Engineer: The target is precorrin-2 C(20)-methyltransferase from Desulfovibrio: MNYGTLYGIGAGPGDPELLTLKAVRILGQVDRIYAARSSKNAHSSSHAIAEPHLKDGVEVSLLPFPMTRDKEALTQAWEDNARTILTDLRQGLNVAFLTLGDPMTYSTFGYLKKTLATIDPNAPVEIVPGVTAFAASAAASGFVLAEEEEHLAVVSGAKGGDHVKKAAEYADSLVVLKAYKQFEEIRSALDQTGFSRDAIVVENCGHPQQRISRDMTEITERPGYFTLILSRKAQGT

The starting design is a 71-residue minibinder: DEEEAEEFFDELFRDLEEQLMLIVIVFYVNRRNAGNDPEAQQKAERNFLKSLAKLFQSKAQEIAEFLEEQQ

Computed backbone of the complex, before any changes:
């Protein structure tokens, strides 16, 4: 029996006009669409629940992904997810794994792809790139990320400012992802490293609630869940 | 505890927002592909509502499981 194909599809930052033509075509052709569902509840027993679907108007099914540091639990969750998808592929179904942004950039698709290859290396996989949140944010704000010989660093702010401090040692331009929870620690790190003067905070890029703040001191409340910072090292006086 | 609860609800609502965005994107694609076909339009709308219902049911179950663990 011929396998169906797994498509890792980037949806871009949220604005449907930033979908690629290839993403739109393949999403209209697949038999099932999955997306990862995350949870801080390490004891959750939730499973991906997929019902038979018609190609017309395919619904989104959720694959559980526990947010835990327990590597055995994570491995098992992704093995379960991969087997759910593999069952579909072995029936000849074409399946999309849909993610915001780009599937090869800070996406759970990488875990799925690796796990599937371990279980069944013959399973066909295709990847459709998407516009990353930081590319869309740069465009919306007019912030030029990097030119000529400049070094661009993309770091996570989920754990505060430590990655900012490390990247500041060598980067000319920074993208700080997940800047909502540890915002004040990230701002402090940007101040200490000379990256705060021209920093731009972009909230909810590609959504109606998009907000661009060019002065970080104007942010007095916790920013939205989808917040990133674009910044550049200050040049001489 | 209070810190554990804050982390749980932060991630729960962050994930809810992400999944809503993906469901809306799929609806956009399905509705675009339906064109002027009333039957295909209705199917796109039903599947959108089914996806929303499943998402909210999933989140409600996560909350119920979390509250049970706090006992």
């Amino acid at each position: 029996m011929n396998y169906g194909t797994l498509y890792g599809i980037g949806a871009g930052p949220g604005d449907p006009e930033l979908l690629t033509l290839k993403a739109v075509r393949i999403l209209g052709q697949v038999d099932r669409i999955y997306a990862a569902r995350s949870s801080k509840n390490a004891h959750s027993s939730s499973h991906a629940i997929a019902e038979p679907h018609l190609k017309d108007g395919v619904e989104v099914s959720l694959l559980p992904f526990p947010m835990t540091r327990d590597k055995e639990a994570l491995t098992q969750a992704w093995e379960d997810n991969a087997r759910t998808i593999l069952t579909d592929l072995r029936q000849g179904l074409n399946v999309a794994f849909l993610t915001l942004g780009d599937p090869m950039t800070y996406s759970t698709f990488g875990y799925l792809k690796k796990t599937l290859a371990t279980i069944d290396p013959n399973a066909p996989v295709e990847i459709v790139p998407g516009v990353t949140a930081f590319a869309a944010s740069a465009a919306a704000s007019g912030f030029v990320l990097a030119e000529e010989e400049e070094h661009l660093a993309v770091v996570s702010g989920a754990k505060g400012g430590d990655h900012v401090k490390k990247a500041a040692e060598y980067a000319d331009s920074l993208v700080v992802l997940k800047a909502y929870k540890q915002f004040e620690e990230i701002r402090s790190a940007l101040d200490q490293t000379g990256f705060s003067r021209d920093a731009i905070v972009v909230e909810n890029c590609g959504h109606p609630q998009q907000r661009i703040s060019r002065d970080m001191t104007e942010i007095t409340e916790r920013p939205g869940y989808f917040t990133l910072i674009l910044s550049r090292k200050a040049q001489g006086t | 505890d209070e810190e554990e609860a804050e982390e749980f609800f932060d991630e729960l609502f962050r994930d809810l927002e992400e999944q809503l965005m993906l469901i809306v994107i799929v609806f956009y694609v399905n509705r675009r592909n339906a064109g002027n076909d009333p039957e295909a339009q209705q199917k796109a709308e039903r599947n959108f509502l089914k996806s929303l219902a499943k998402l909210f049911q999933s989140k409600a179950q996560e909350i119920a499981e979390f509250l049970e663990e706090q006992q």

How does it sit?

Analyst: All structures and binding effects here are computed, and none is measured. Helix 1 makes most of the contacts. Its early residues meet target S38, R222, Y225 and F226, while binder M21, L22, I25 and V26 cover a largely nonpolar patch including target L19, I33, L98 and L100. Helix 2 runs along target D56 to L62 and on past R37.

Engineer: The first step is Q19N. Binder Q19, in helix 1, hydrogen-bonds to the backbone of target A36 and packs against L62. True or false: the variant is predicted to outperform the starting design.

Analyst: True, and it becomes the incumbent. N19 keeps both contacts, and binder K54 gains a hydrogen bond to target S61, though helix 2 loses bonds elsewhere. The shorter amide may reach the same partner with less flexibility to give up.

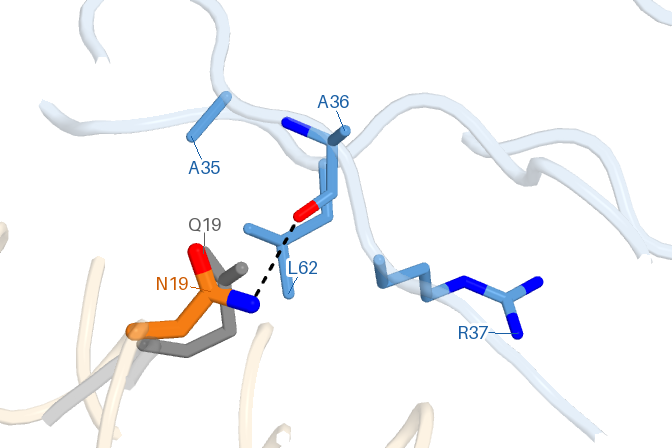
Q19N beside target A35, A36, R37 and L62, with the old side chain gray, the new one orange and target residues blue. Here and below, any dashes link polar atoms that lie close in one sampled model; the text goes by what most predictions agree on, which may be fewer bonds.

Engineer: Next, N19Q restores the glutamine, together with M21T. Binder M21 lies against target L100, H207 and F226. Does the pair weaken predicted binding?

Analyst: Yes, it does, so N19 and M21 stay. T21 reaches target G14 but loses F226, plausibly because threonine is too short. Undoing the earlier gain could also explain the drop.

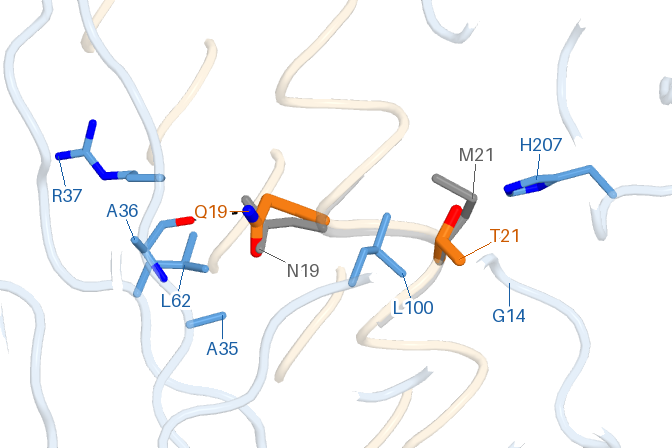
N19Q and M21T among target G14, A36, L62, L100 and H207.

Engineer: Binder N47, in helix 2, touches target V58 and E59. Categorise N47A: affinity-enhancing, affinity-reducing or affinity-neutral?

Analyst: Affinity-neutral in the prediction, and the incumbent stands. A47 rests against target G57 and E59, so a methyl group seems an adequate substitute in this design.

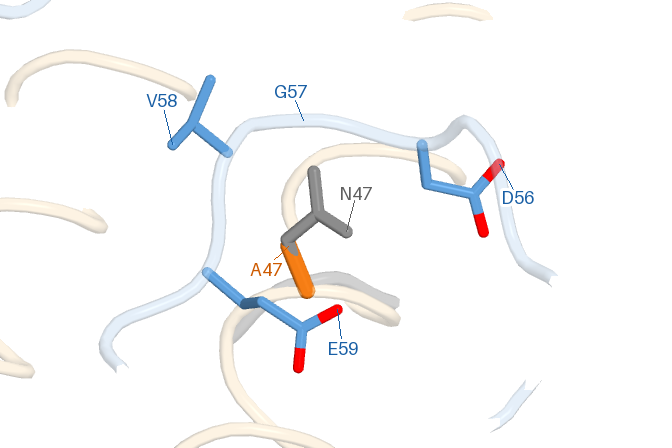
N47A beside target D56, G57, V58 and E59.

Engineer: Now F9L with L55W. Binder F9 only grazes target Y225, and L55, in helix 2, leans on target L62. True or false: this variant should outperform the incumbent.

Analyst: False, it is predicted to underperform by a wide margin and is dropped. L9 has no lasting target contact, while W55 still meets L62. Tryptophan may crowd the interface, or losing phenylalanine may disturb the binder's own packing. The pairing hides which matters.

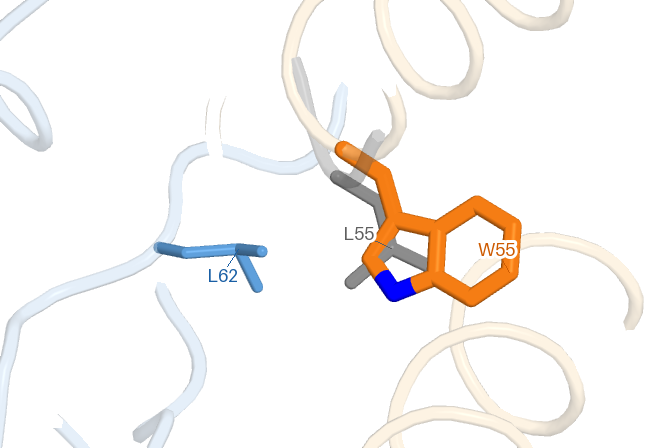
L55W against target L62.

Engineer: K54R and S58L both sit in helix 2. Binder K54 has a salt bridge with target E59 and a hydrogen bond to S61, and S58 touches target R37. Do these changes weaken predicted binding?

Analyst: No, they strengthen it, and both are carried forward. R54 makes no persistent target contact, but L58 packs against R37 and L62. Leucine suits the hydrocarbon stem of an arginine and another leucine, which may outweigh the lost polar contacts, though neither change is tested alone.

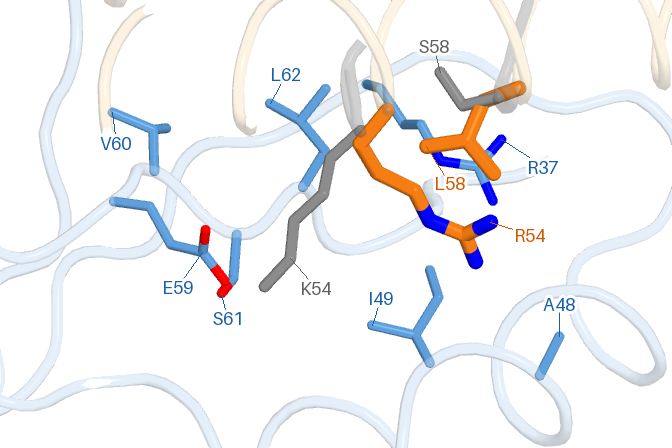
K54R and S58L near target R37, E59, S61 and L62.

Engineer: Binder D10, early in helix 1, forms salt bridges with target K181 and R222. How would you categorise D10I?

Analyst: As affinity-neutral in the model, so D10 remains. I10 packs against target Y180 and Y225 instead. Nonpolar contact may compensate for the salt bridges, which often contribute little when exposed to water.

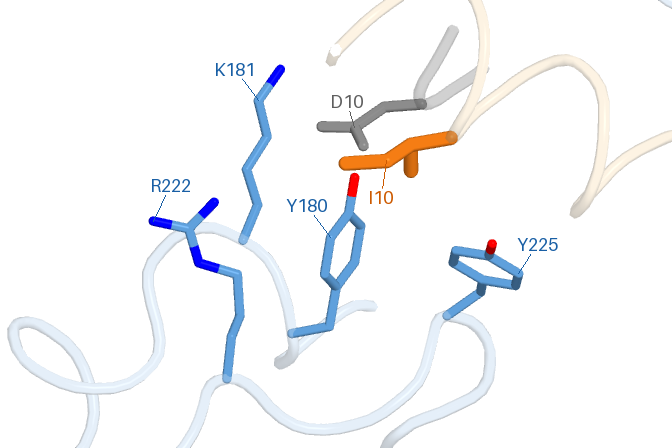
D10I among target Y180, K181, R222 and Y225.

Engineer: Binder E17 lies against target Y225 and F226. True or false: E17Q is expected to beat the incumbent.

Analyst: False, the two are predicted to tie, and E17 stays. Q17 touches the same rings, suggesting that this contact does not need the charge.

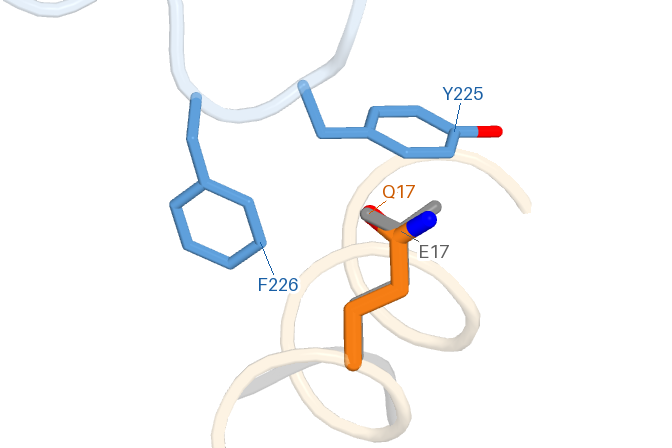
E17Q against target Y225 and F226.

Engineer: Binder D15, in helix 1, packs against target R37 and S38 and hydrogen-bonds to the S38 backbone. Does D15E weaken modelled binding?

Analyst: Yes, sharply, so D15 is kept. E15 retains those contacts and even bonds to the S38 side chain, but binder E11 loses its hold on S38, and binder E62 its bond to the target K40 backbone. The extra methylene may upset the neighbours' fit to this loop region despite the unchanged charge.

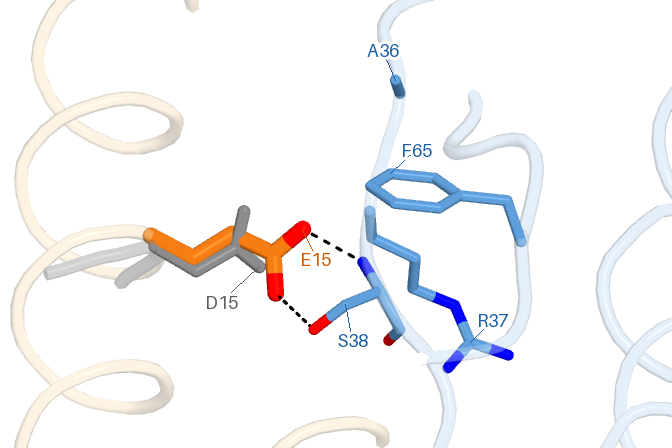
D15E beside target A36, R37, S38 and F65.

Engineer: Take N19Y with E69W. Binder N19 bonds to the target A36 backbone and touches L62, while E69, at the end of helix 2, has a salt bridge with target K40. Enhancing, reducing or neutral?

Analyst: Strongly affinity-reducing in the prediction, and neither is kept. Y19 touches target A35 and L62 without the backbone bond, and W69 has no settled contact. The binder shifts, and its E11 and D15 lose hydrogen bonds to target S38. A ring may be too bulky at position 19, though E69W could contribute.

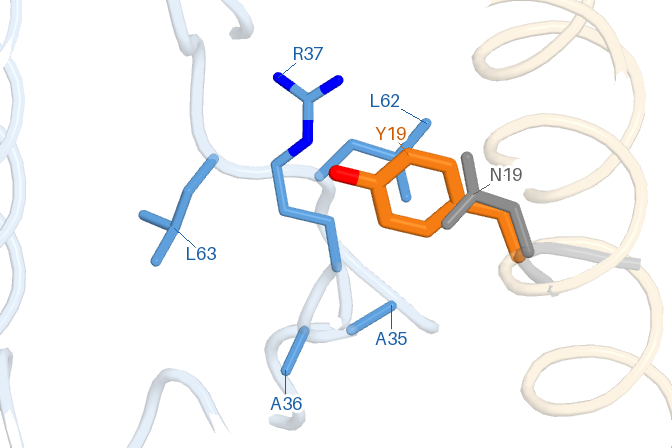
N19Y among target A35, A36, R37, L62 and L63.

Engineer: L55V shortens the binder side chain resting on target L62. True or false: it would outperform the incumbent.

Analyst: False, the prediction is a tie, and L55 stays. V55 still reaches L62, so a modest aliphatic side chain appears sufficient.

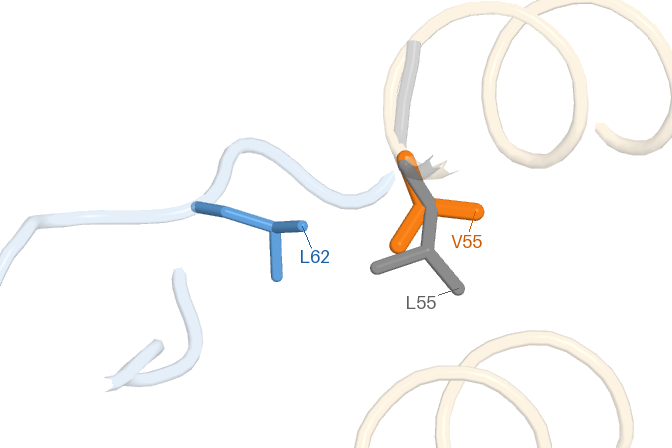
L55V against target L62.

Engineer: E69F, on its own, replaces the binder glutamate paired with target K40. Does it weaken predicted binding?

Analyst: No, binding looks unaffected, and the incumbent holds. F69 touches target H43 instead. The salt bridge seems dispensable, which points toward N19Y in the earlier pair, although tryptophan need not behave like phenylalanine.

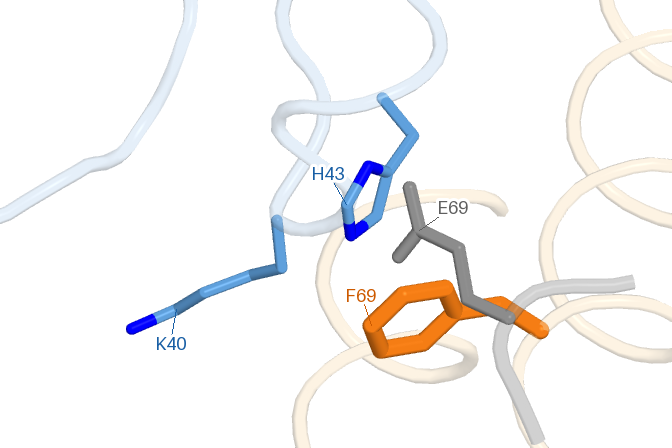
E69F near target K40 and H43.

Engineer: Now E11Y with D15T. Binder E11 hydrogen-bonds to target S38 and touches M67, while D15 meets R37 and bonds to the S38 backbone. Which category?

Analyst: Affinity-reducing, with a large predicted loss, so both are discarded. Y11 bonds to the backbone of target S38, S39 and K40, but T15 hardly reaches S38. Given D15E, I suspect the loss of aspartate, though tyrosine may share the blame. A richer set of contacts at one position does not ensure a better design.

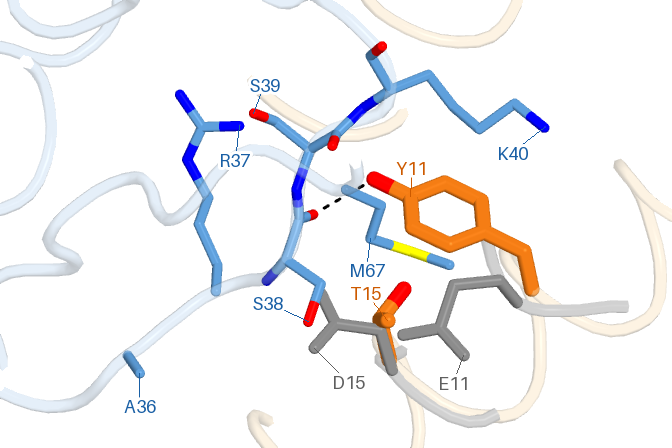
E11Y and D15T beside target R37, S38, S39, K40 and M67.

Engineer: N47A comes up again, now with R54 and L58 present. Here binder N47 bonds to the backbone of target G57 and touches V58 and E59. True or false: the variant should outperform the incumbent.

Analyst: True, it is predicted to bind better and becomes the incumbent. A47 touches G57 and E59 as before, but binder K50 now forms a salt bridge with E59, the former partner of binder K54. Alanine favors helices and may leave room for that lysine. A change's value can evidently depend on its neighbours.

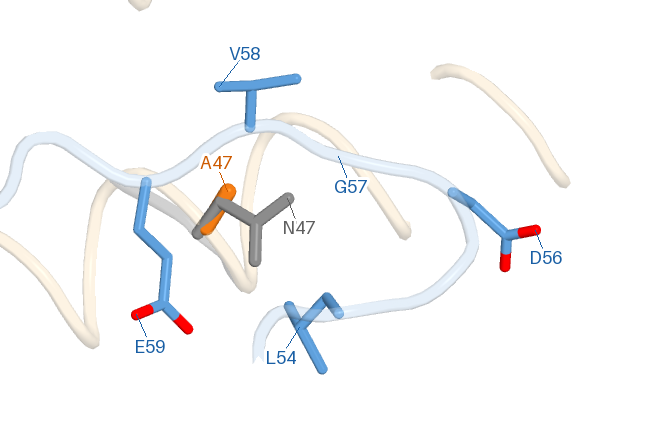
N47A beside target L54, D56, G57, V58 and E59.

Engineer: Binder S51, within helix 2, hydrogen-bonds to the backbone of target V60. Does S51P weaken predicted binding?

Analyst: Yes, it does, and S51 stays. P51 touches target E59 but cannot donate that bond, and binder L58 loses contact with target L62. Proline probably also distorts the helix.

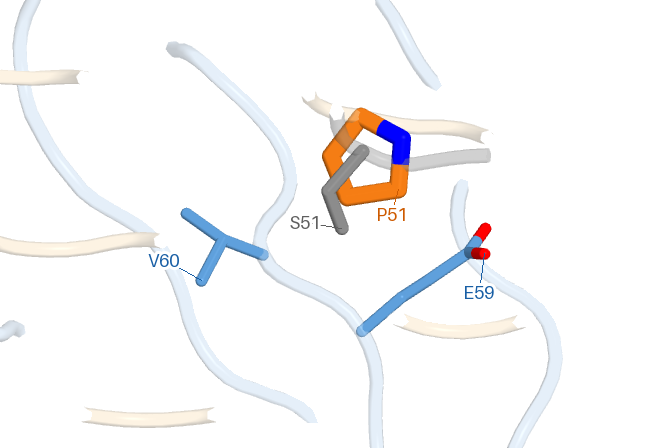
S51P beside target E59 and V60.

Engineer: Binder K43, in helix 2, touches target D56. How would you categorise K43Q?

Analyst: Affinity-neutral by prediction, so it is not adopted. Q43 bonds to the backbone of target K55 and still touches D56, which gains a salt bridge with binder K50. This edge seems to accept either polar arrangement.

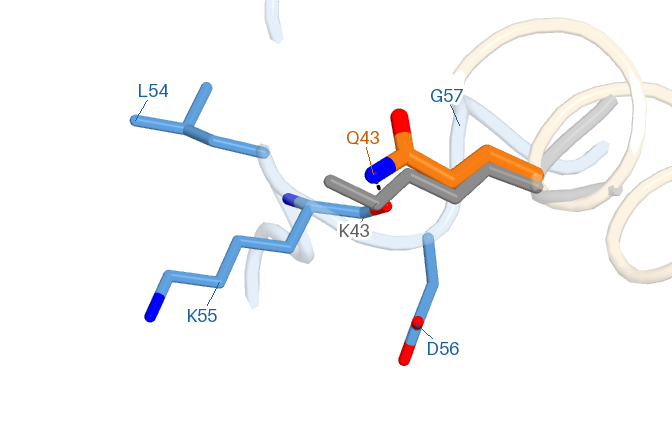
K43Q near target L54, K55, D56 and G57.

Engineer: R14A comes with E17M. Both original binder residues pack against target Y225 and F226. True or false: the variant would outperform the incumbent.

Analyst: False, it is predicted to underperform and is set aside. A14 keeps only Y225, M17 keeps only F226, and binder E11 loses target S38. Thinner coverage of the rings may be the cost, but neither change is isolated.

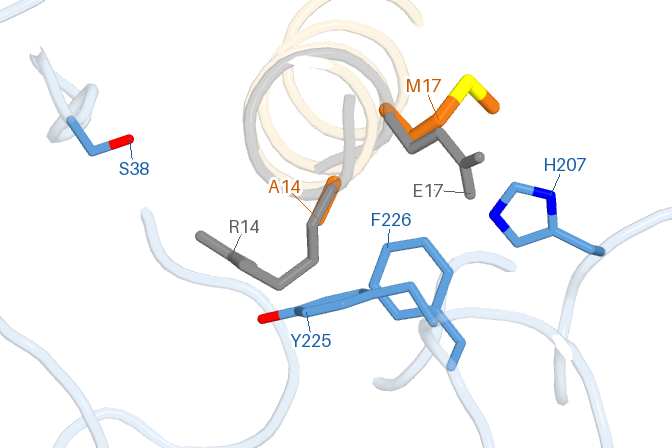
R14A and E17M near target S38, H207, Y225 and F226.

Engineer: Which design comes out best overall?

Analyst: The one carrying Q19N, N47A, K54R and S58L. It is predicted to bind far better than the start, with a confidently modelled interface. Its sequence is: DEEEAEEFFDELFRDLEENLMLIVIVFYVNRRNAGNDPEAQQKAERAFLKSLARLFQLKAQEIAEFLEEQQ

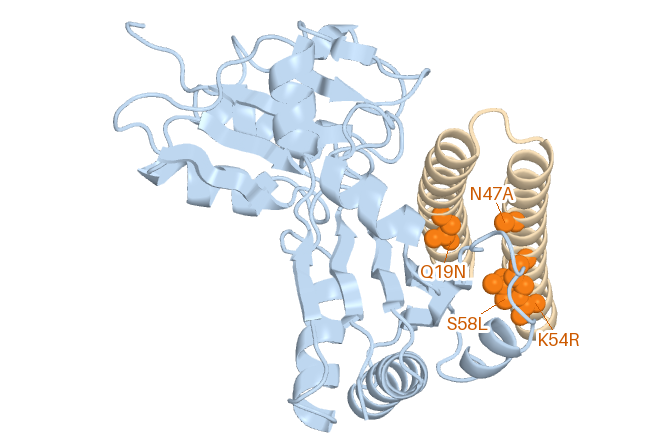
The final complex, with the target pale blue, the binder pale orange and side chains that differ from the start as orange spheres.

Engineer: What does this target want from a binder?

Analyst: The predictions favor a nonpolar centre on helix 1, with M21 against target L100 and F226. Binder L22, I25 and V26 extend that surface, though no step tests them. Near target R37 and S38, they favor aspartate at binder 15, with E11 alongside. Position 19 does best with asparagine, even though its A36 bond is absent from the final model. Long side chains at 14 and 17 cover target Y225 and F226.

On helix 2, they favor alanine at 47 with K50 free to pair with target E59, serine at 51 for the V60 backbone, and aliphatic residues at 55 and 58 against L62, with L58 supported only alongside R54. Binder positions 10, 17, 43 and 69 each tolerate losing their charge.

They argue against lengthening D15 or putting proline at 51. Less certainly, since these changes come in pairs, they argue against large rings at 19 or 55 and against trimming R14, D15 or M21.